Student: A helical tryptophan, flanked by methionines and a phenylalanine, marks this site on Bypass-of-forespore protein C from Halobacillus salinus.

The target is: MMRLVVTILLLMTAVGCQEGMEAHDLALASRGKVEKVMVPLREPEAAPTLVKAEPLELTVVLNQYYLDGVTETTEVNETIWSMMDFWAEYEGWTLESQAVDRVVFSRKVEDISPLTKKQGYFGLTEAGELAVFQGLPSQGKVMESFKPVPVQPLESKRKLELEKGIKIKSYTHFKQVLERYSDQDVV

The starting minibinder is: QSPHEEGTRLQELFLQKLGMTYSEFVAEYGFSILMAIFKALSLVAEGKRDKVKGIVPEEELEGKSYEEQIEIILDKILENKDEFKEVLEKFLQ

This is the structural model for those sequences.
């Protein structure tokens, strides 16, 4: 560690004695893609700026897949100075796709979505299946993100509870209602 | 040294070994390869050398300074970058 730091600092110090004429060179789009002036192995010019750190500019798209079928997507514009910090921040995410200036990460969230927590009710569809509604089932908006499931045979009181709507309060409650009301296999 | 200053030094070492910025590397090889390299370096920094044995045998890293371990990993990847592409992509999993 100390040797690496000292070596880098000495190189930067020795190379940093010249003015920054590189602004003009880049403006000219000079002779070539070849590292004519960018290769640091050229010692005669004292070109201190041939190798310098630049941040990576990247659009990061984050897809979160919730247990209720809702996908939440957010975008963040990242200026990455430290790939180590970037890795630490995005630990647990899976790279879904990539492009030159854009990456898509995804992860499965072991929770129901904020939308379902705020507005979700269990209820019965017209086909008699268990579904998640956005608001009370009497007002009839099925959340398309949640695939309706078969209902086990129910007592009249339990059937009435579903017809009225059961407010979803938490992930734990969501699972309990599914176990109590769905037919056989809880998904 | 702060975590940001250490990250900057690793970036500079990466540029020195490759002669490329991160942007140039991503354009040439893709972000997934860049990310896999830094996942491996992060595991070494955490002392989890057994997790990078698919890239470098653990005994080659043993007894080395942190900088030496980084150099060894980078050299191995650079020598085999085309062959290592699949290994590095699996490493992201």
């Amino acid at each position: 560690m100390m040797r690496l730091v000292v070596t880098i600092l000495l190189l930067m110090t020795a190379v940093g004695c010249q003015e920054g004429m590189e602004a003009h060179d880049l403006a000219l789009a000079s002779r070539g893609k070849v590292e004519k002036v960018m290769v640091p192995l050229r010692e005669p010019e004292a070109a201190p700026t041939l190798v310098k750190a630049e941040p990576l500019e990247l659009t990061v798209v984050l897809n979160q897949y919730y247990l209720d079928g809702v996908t939440e997507t957010t975008e963040v514009n990242e200026t990455i100075w430290s790939m180590m910090d970037f890795w630490a921040e995005y630990e647990g995410w899976t790279l879904e796709s990539q492009a030159v200036d854009r990456v898509v990460f995804s992860r499965k969230v072991e929770d129901i979505s904020p939308l379902t927590k705020k507005q979700g009710y269990f209820g019965l569809t017209e086909a008699g299946e268990l579904a998640v509604f956005q608001g009370l089932p009497s007002q009839g908006k099925v959340m398309e993100s949640f695939k309706p499931v078969p209902v086990q045979p129910l007592e009249s009181k339990r059937k009435l509870e579903l017809e009225k709507g059961i407010k979803i309060k938490s992930y734990t409650h969501f699972k309990q209602v599914l176990e109590r009301y769905s037919d056989q296999d809880v998904v | 040294q702060s975590p940001h200053e250490e990250g900057t030094r690793l970036q500079e070492l990466f540029l020195q070994k490759l002669g490329m910025t991160y942007s140039e590397f991503v354009a040439e090889y893709g972000f997934s390869i860049l990310m896999a390299i830094f996942k491996a370096l992060s595991l070494v920094a955490e002392g989890k050398r057994d997790k990078v044995k698919g890239i470098v045998p653990e005994e080659e890293l043993e007894g080395k300074s942190y900088e030496e371990q980084i150099e060894i990993i980078l050299d191995k990847i650079l020598e085999n970058k085309d062959e290592f592409k699949e290994v590095l992509e699996k490493f992201l999993q």

Tutor: That is the target's W87, near M83, M84 and F86. All structures and outcomes here are computed predictions, not measurements.

Student: Is the S32V+F38N mutant worth pursuing for binding?

Tutor: No, predicted binding is far worse, with no reliable placement. In the parent, binder S32 hydrogen-bonds to target Q98, and F38 rests on target M83 and M84. Valine lacks the hydroxyl and asparagine the greasy ring, so either could be responsible.

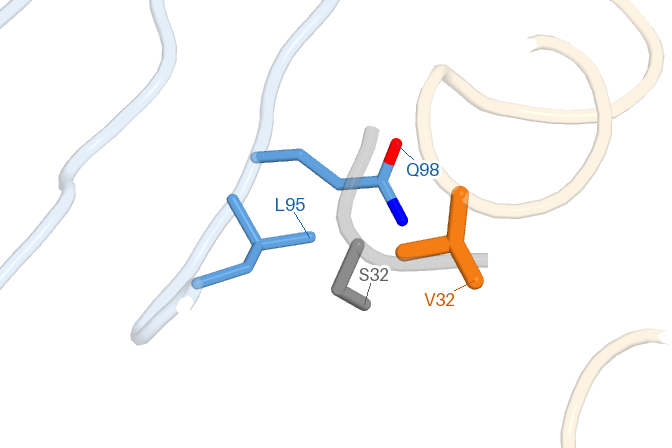
S32V beside target L95 and Q98, with the old side chain gray, the new one orange and target residues blue. These views use one predicted model apiece and draw its polar contacts as dashes; the description keeps to bonds found in a majority of the models.

Student: Does H4N+L15F+A45T make this a weaker binder?

Tutor: Yes, predicted weaker. In the first helix, N4 touches target D85 without histidine's hydrogen bond, and F15 trades leucine's packing on target A53 for a graze of V51. Position 45 stays marginal. The binder shifts, and no swap can be singled out.

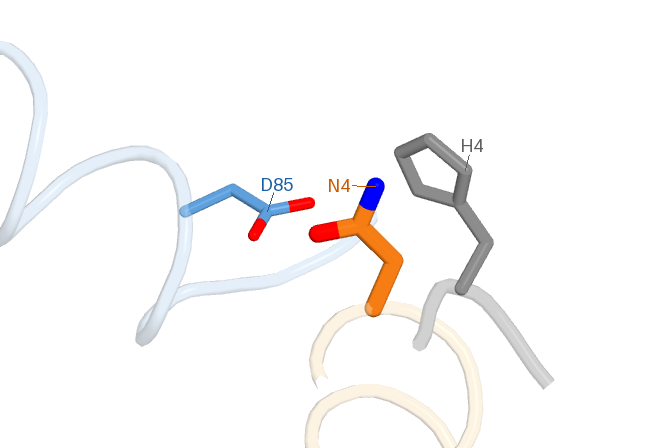
H4N near target D85, with the old binder overlaid on the new pose.

Student: Tell me plainly whether P3G+K39P+L41F helps or harms.

Tutor: It harms predicted binding. Positions 3 and 41 remain peripheral, and P39 still meets target W87. Proline may distort the third helix, though: the binder moves, and its H4 loses the hydrogen bond to target D85.

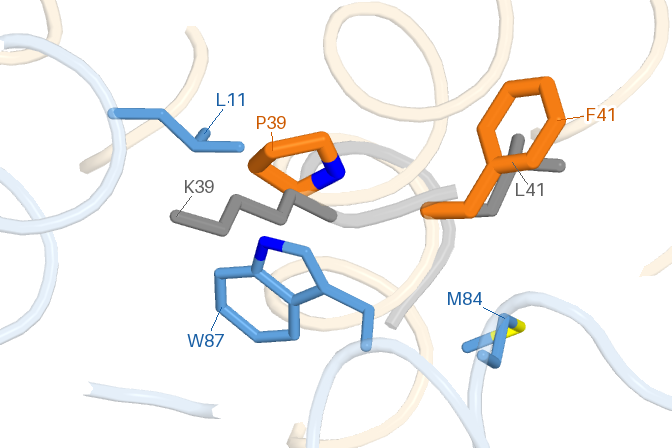
K39P and L41F near target M84 and W87, with the old binder overlaid on the new pose.

Student: Would you expect L34I+F38M+K39R to help engage the target?

Tutor: No, it should hinder engagement. These third-helix positions keep their target partners, M83, M84 and W87, but the binder sits differently. The contacts don't explain the loss; side-chain shape may matter.

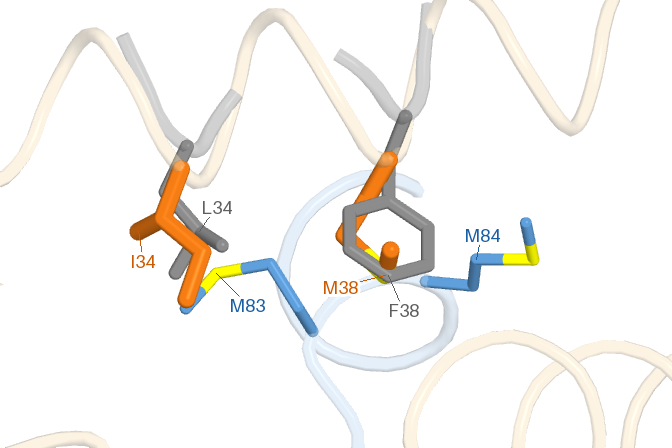
F38M and L34I against target M83 and M84, with the old binder overlaid on the new pose.

Student: Tighter or looser after S23K?

Tutor: Neither, really, in the prediction. On the second helix, serine skims target P55 and L56, and lysine only L56. The pose shifts, but this edge position seems to contribute little.

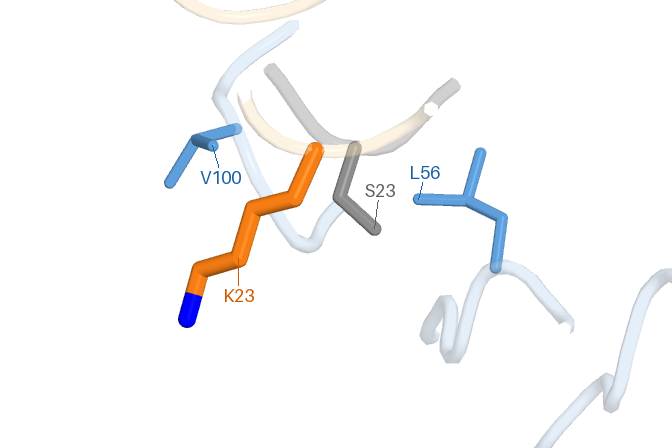
S23K near target L56 and V100, with the old binder overlaid on the new pose.

Student: Is Y22D+S32I favourable or unfavourable?

Tutor: Strongly unfavourable by prediction, leaving no trustworthy complex. The swaps remove a ring lying against target L56 and M83, and the hydroxyl beside target Q98. This mutant cannot separate the two.

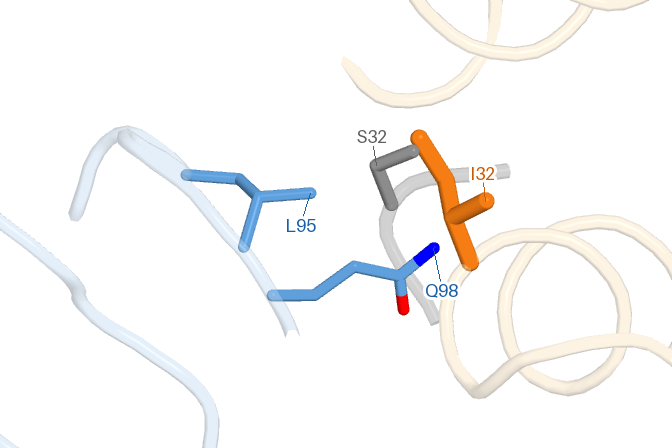
S32I beside target L95 and Q98.

Student: Is G7A worth pursuing?

Tutor: No, it is predicted to bind far worse, without a dependable pose. Binder G7, in the first helix, just brushes target S82. Presumably the approach is too close for even a methyl group.

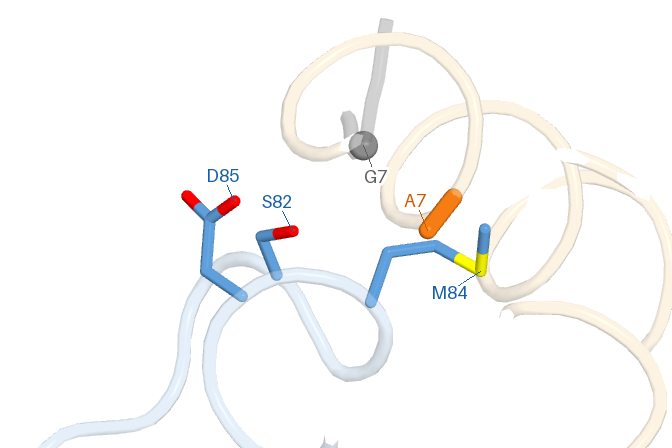
G7A near target S82, M84 and D85, with the mutant overlaid on the parent's pose.

Student: Does F31Y+S32T weaken the binder?

Tutor: Yes, greatly, in the prediction; it finds no convincing position. Binder F31 nestles among target L56, L58, M83, F86 and V103, where a hydroxyl would probably be buried unsatisfied. Threonine keeps position 32's hydroxyl but adds a branch, which could also interfere.

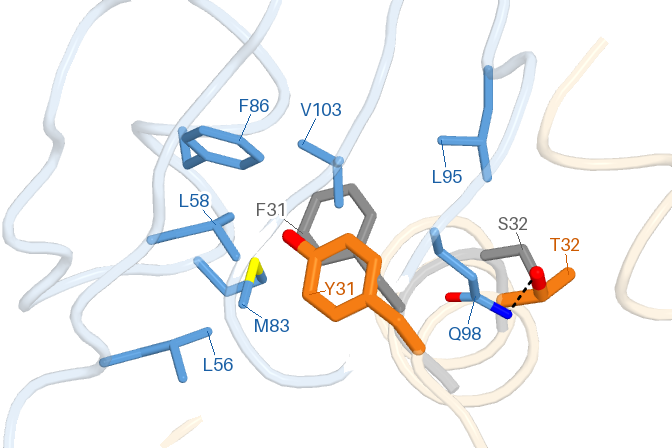
F31Y and S32T among target L56, L58, M83, F86, L95, Q98 and V103.

Student: Does S23K+M35L help or harm?

Tutor: It helps predicted binding, and this becomes the parent. In the third helix, L35 keeps methionine's contacts with target W87 and F105 and adds F86. Since S23K alone is neutral and K23 still only skims target L56, the gain likely comes from leucine fitting this aromatic patch.

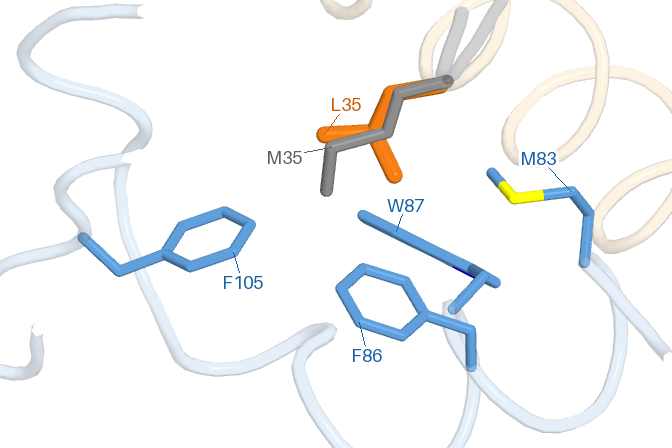
M35L among target M83, F86, W87 and F105.

Student: Would you expect K23A to help engagement?

Tutor: No, predicted engagement seems unaffected. Alanine grazes target L56 as lysine does, and binder T21 picks up contact with target E54. The parent keeps K23.

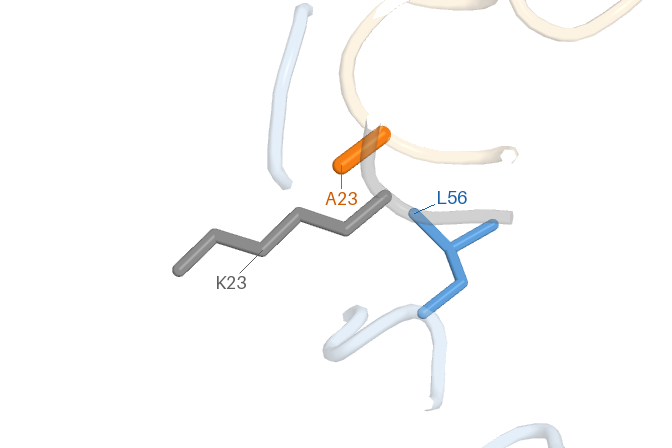
K23A near target L56.

Student: Tighter or looser after L10T+Y22D+A27E?

Tutor: Predicted tighter, so all three carry forward. T10 retains leucine's contact with target M84, position 22 moves from target M83 to L56, and E27 newly brushes target V100. As the binder shifts, its F31 gains target L95 and Q98, and its T21 gains E54. That reseating may be the benefit, though no swap is isolated. Y22D is tolerated here, casting more suspicion on S32I earlier.

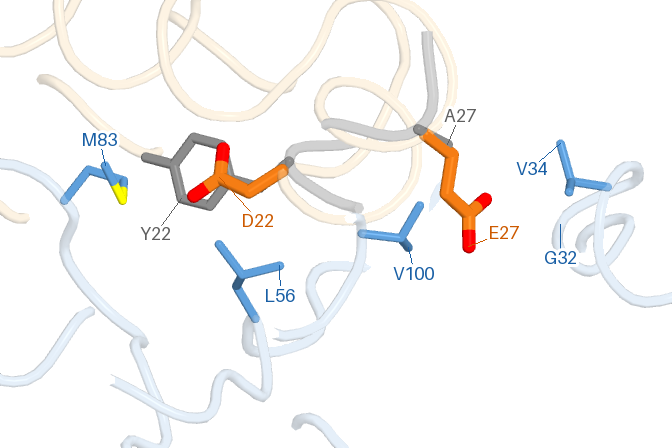
Y22D and A27E near target L56, M83 and V100, with the old binder overlaid on the new pose.

Student: State whether E12M+T21W is favourable.

Tutor: Very unfavourable by prediction, with no credible docking. Binder E12 has no lasting target contact, whereas loop residue T21 lies against target E54. Crowding by tryptophan is plausible, but E12M may contribute.

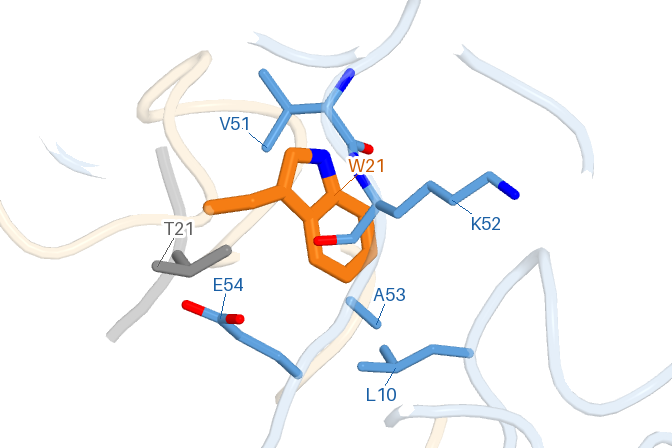
T21W near target V51, K52, A53 and E54, with the mutant overlaid on the parent's pose.

Student: Is Q11Y worth pursuing?

Tutor: No, predicted binding is far worse. From the first helix, glutamine hydrogen-bonds to the backbone of target M83; tyrosine merely leans on that residue. Despite new contacts elsewhere, the shifted binder loses those of T21, V26 and F31 with target E54, L56 and L95, respectively. The amide probably helps set the pose.

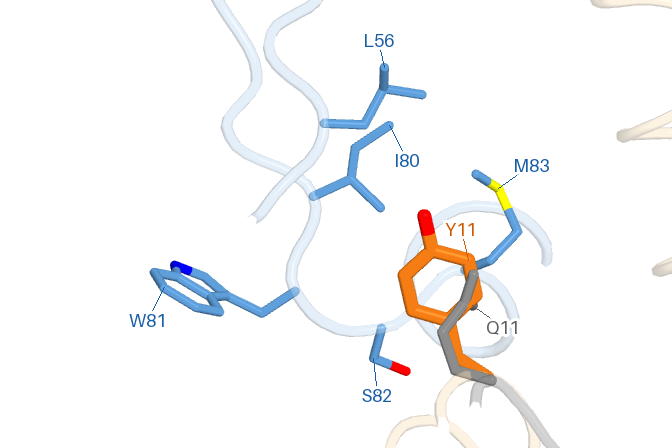
Q11Y near target W81, S82 and M83, with the old binder overlaid on the new pose.

Student: Does E6L make it a weaker binder?

Tutor: No, a stronger one by prediction, and the new parent. Both side chains only graze target M84 from the first helix, and the pose shifts. The contacts leave the gain unexplained, though shedding a charge near a greasy surface might help.

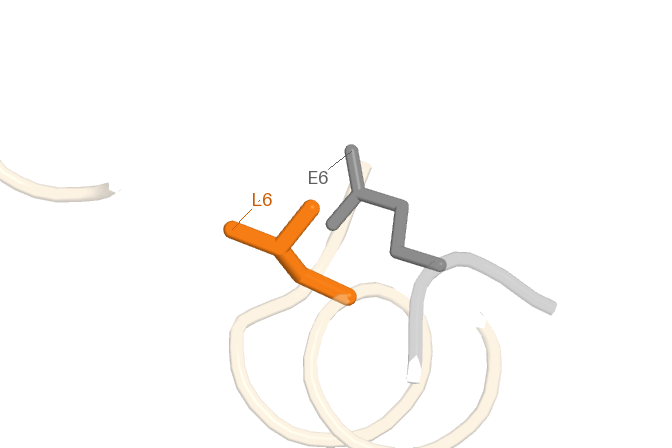
E6L, with no target residue close enough to be drawn.

Student: Tell me plainly whether S32N helps or harms.

Tutor: Neither, really, as modelled. Asparagine keeps serine's hydrogen bonding to target Q98 and adds some packing there, with a shift in pose. The parent retains serine.

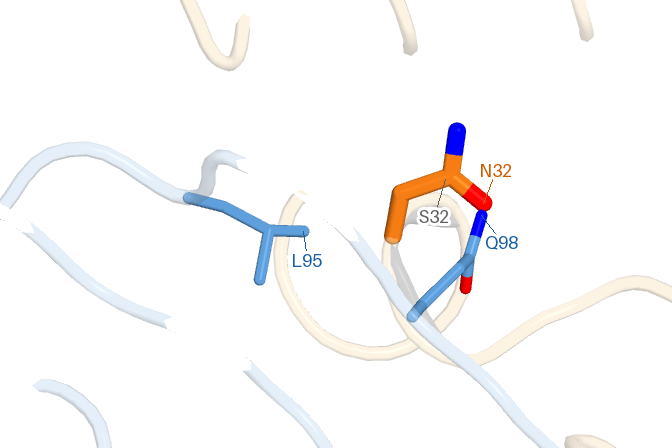
S32N beside target L95 and Q98, with the old binder overlaid on the new pose.

Student: Which design comes out best?

Tutor: The one carrying E6L+L10T+Y22D+S23K+A27E+M35L, predicted to bind far better than the start.

Its sequence is: QSPHELGTRTQELFLQKLGMTDKEFVEEYGFSILLAIFKALSLVAEGKRDKVKGIVPEEELEGKSYEEQIEIILDKILENKDEFKEVLEKFLQ

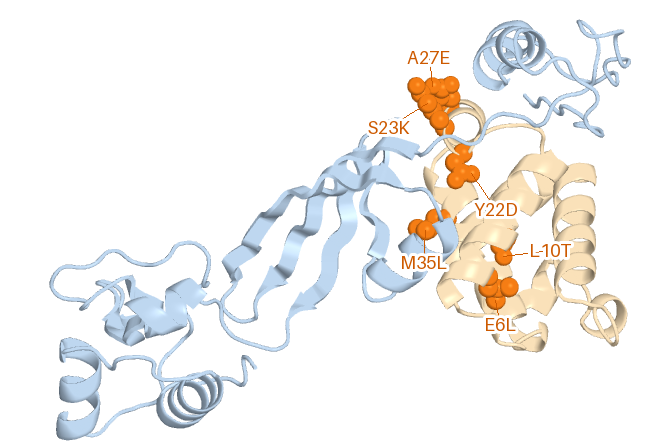
The final complex, with the target pale blue, the binder pale orange and side chains differing from the start as orange spheres.

Student: What does this target want from a binder?

Tutor: The predictions favor a hydrophobic third helix: F31 in the pocket around target L56, L58 and F86, L35 against target W87 and F105, and L34 and F38 over the target's methionines. Around that core, they favor hydrogen bonds from binder H4 to target D85, Q11 to the M83 backbone, and serine or asparagine at 32 to Q98. Leucine is preferred to glutamate at binder position 6, while 23 is permissive.

They argue against enlarging binder G7 or putting tyrosine at 11. Less certainly, because these swaps come in combinations, they disfavor beta-branched residues at 32, a hydroxyl on F31, a polar residue at 38, proline at 39 and bulk at 21.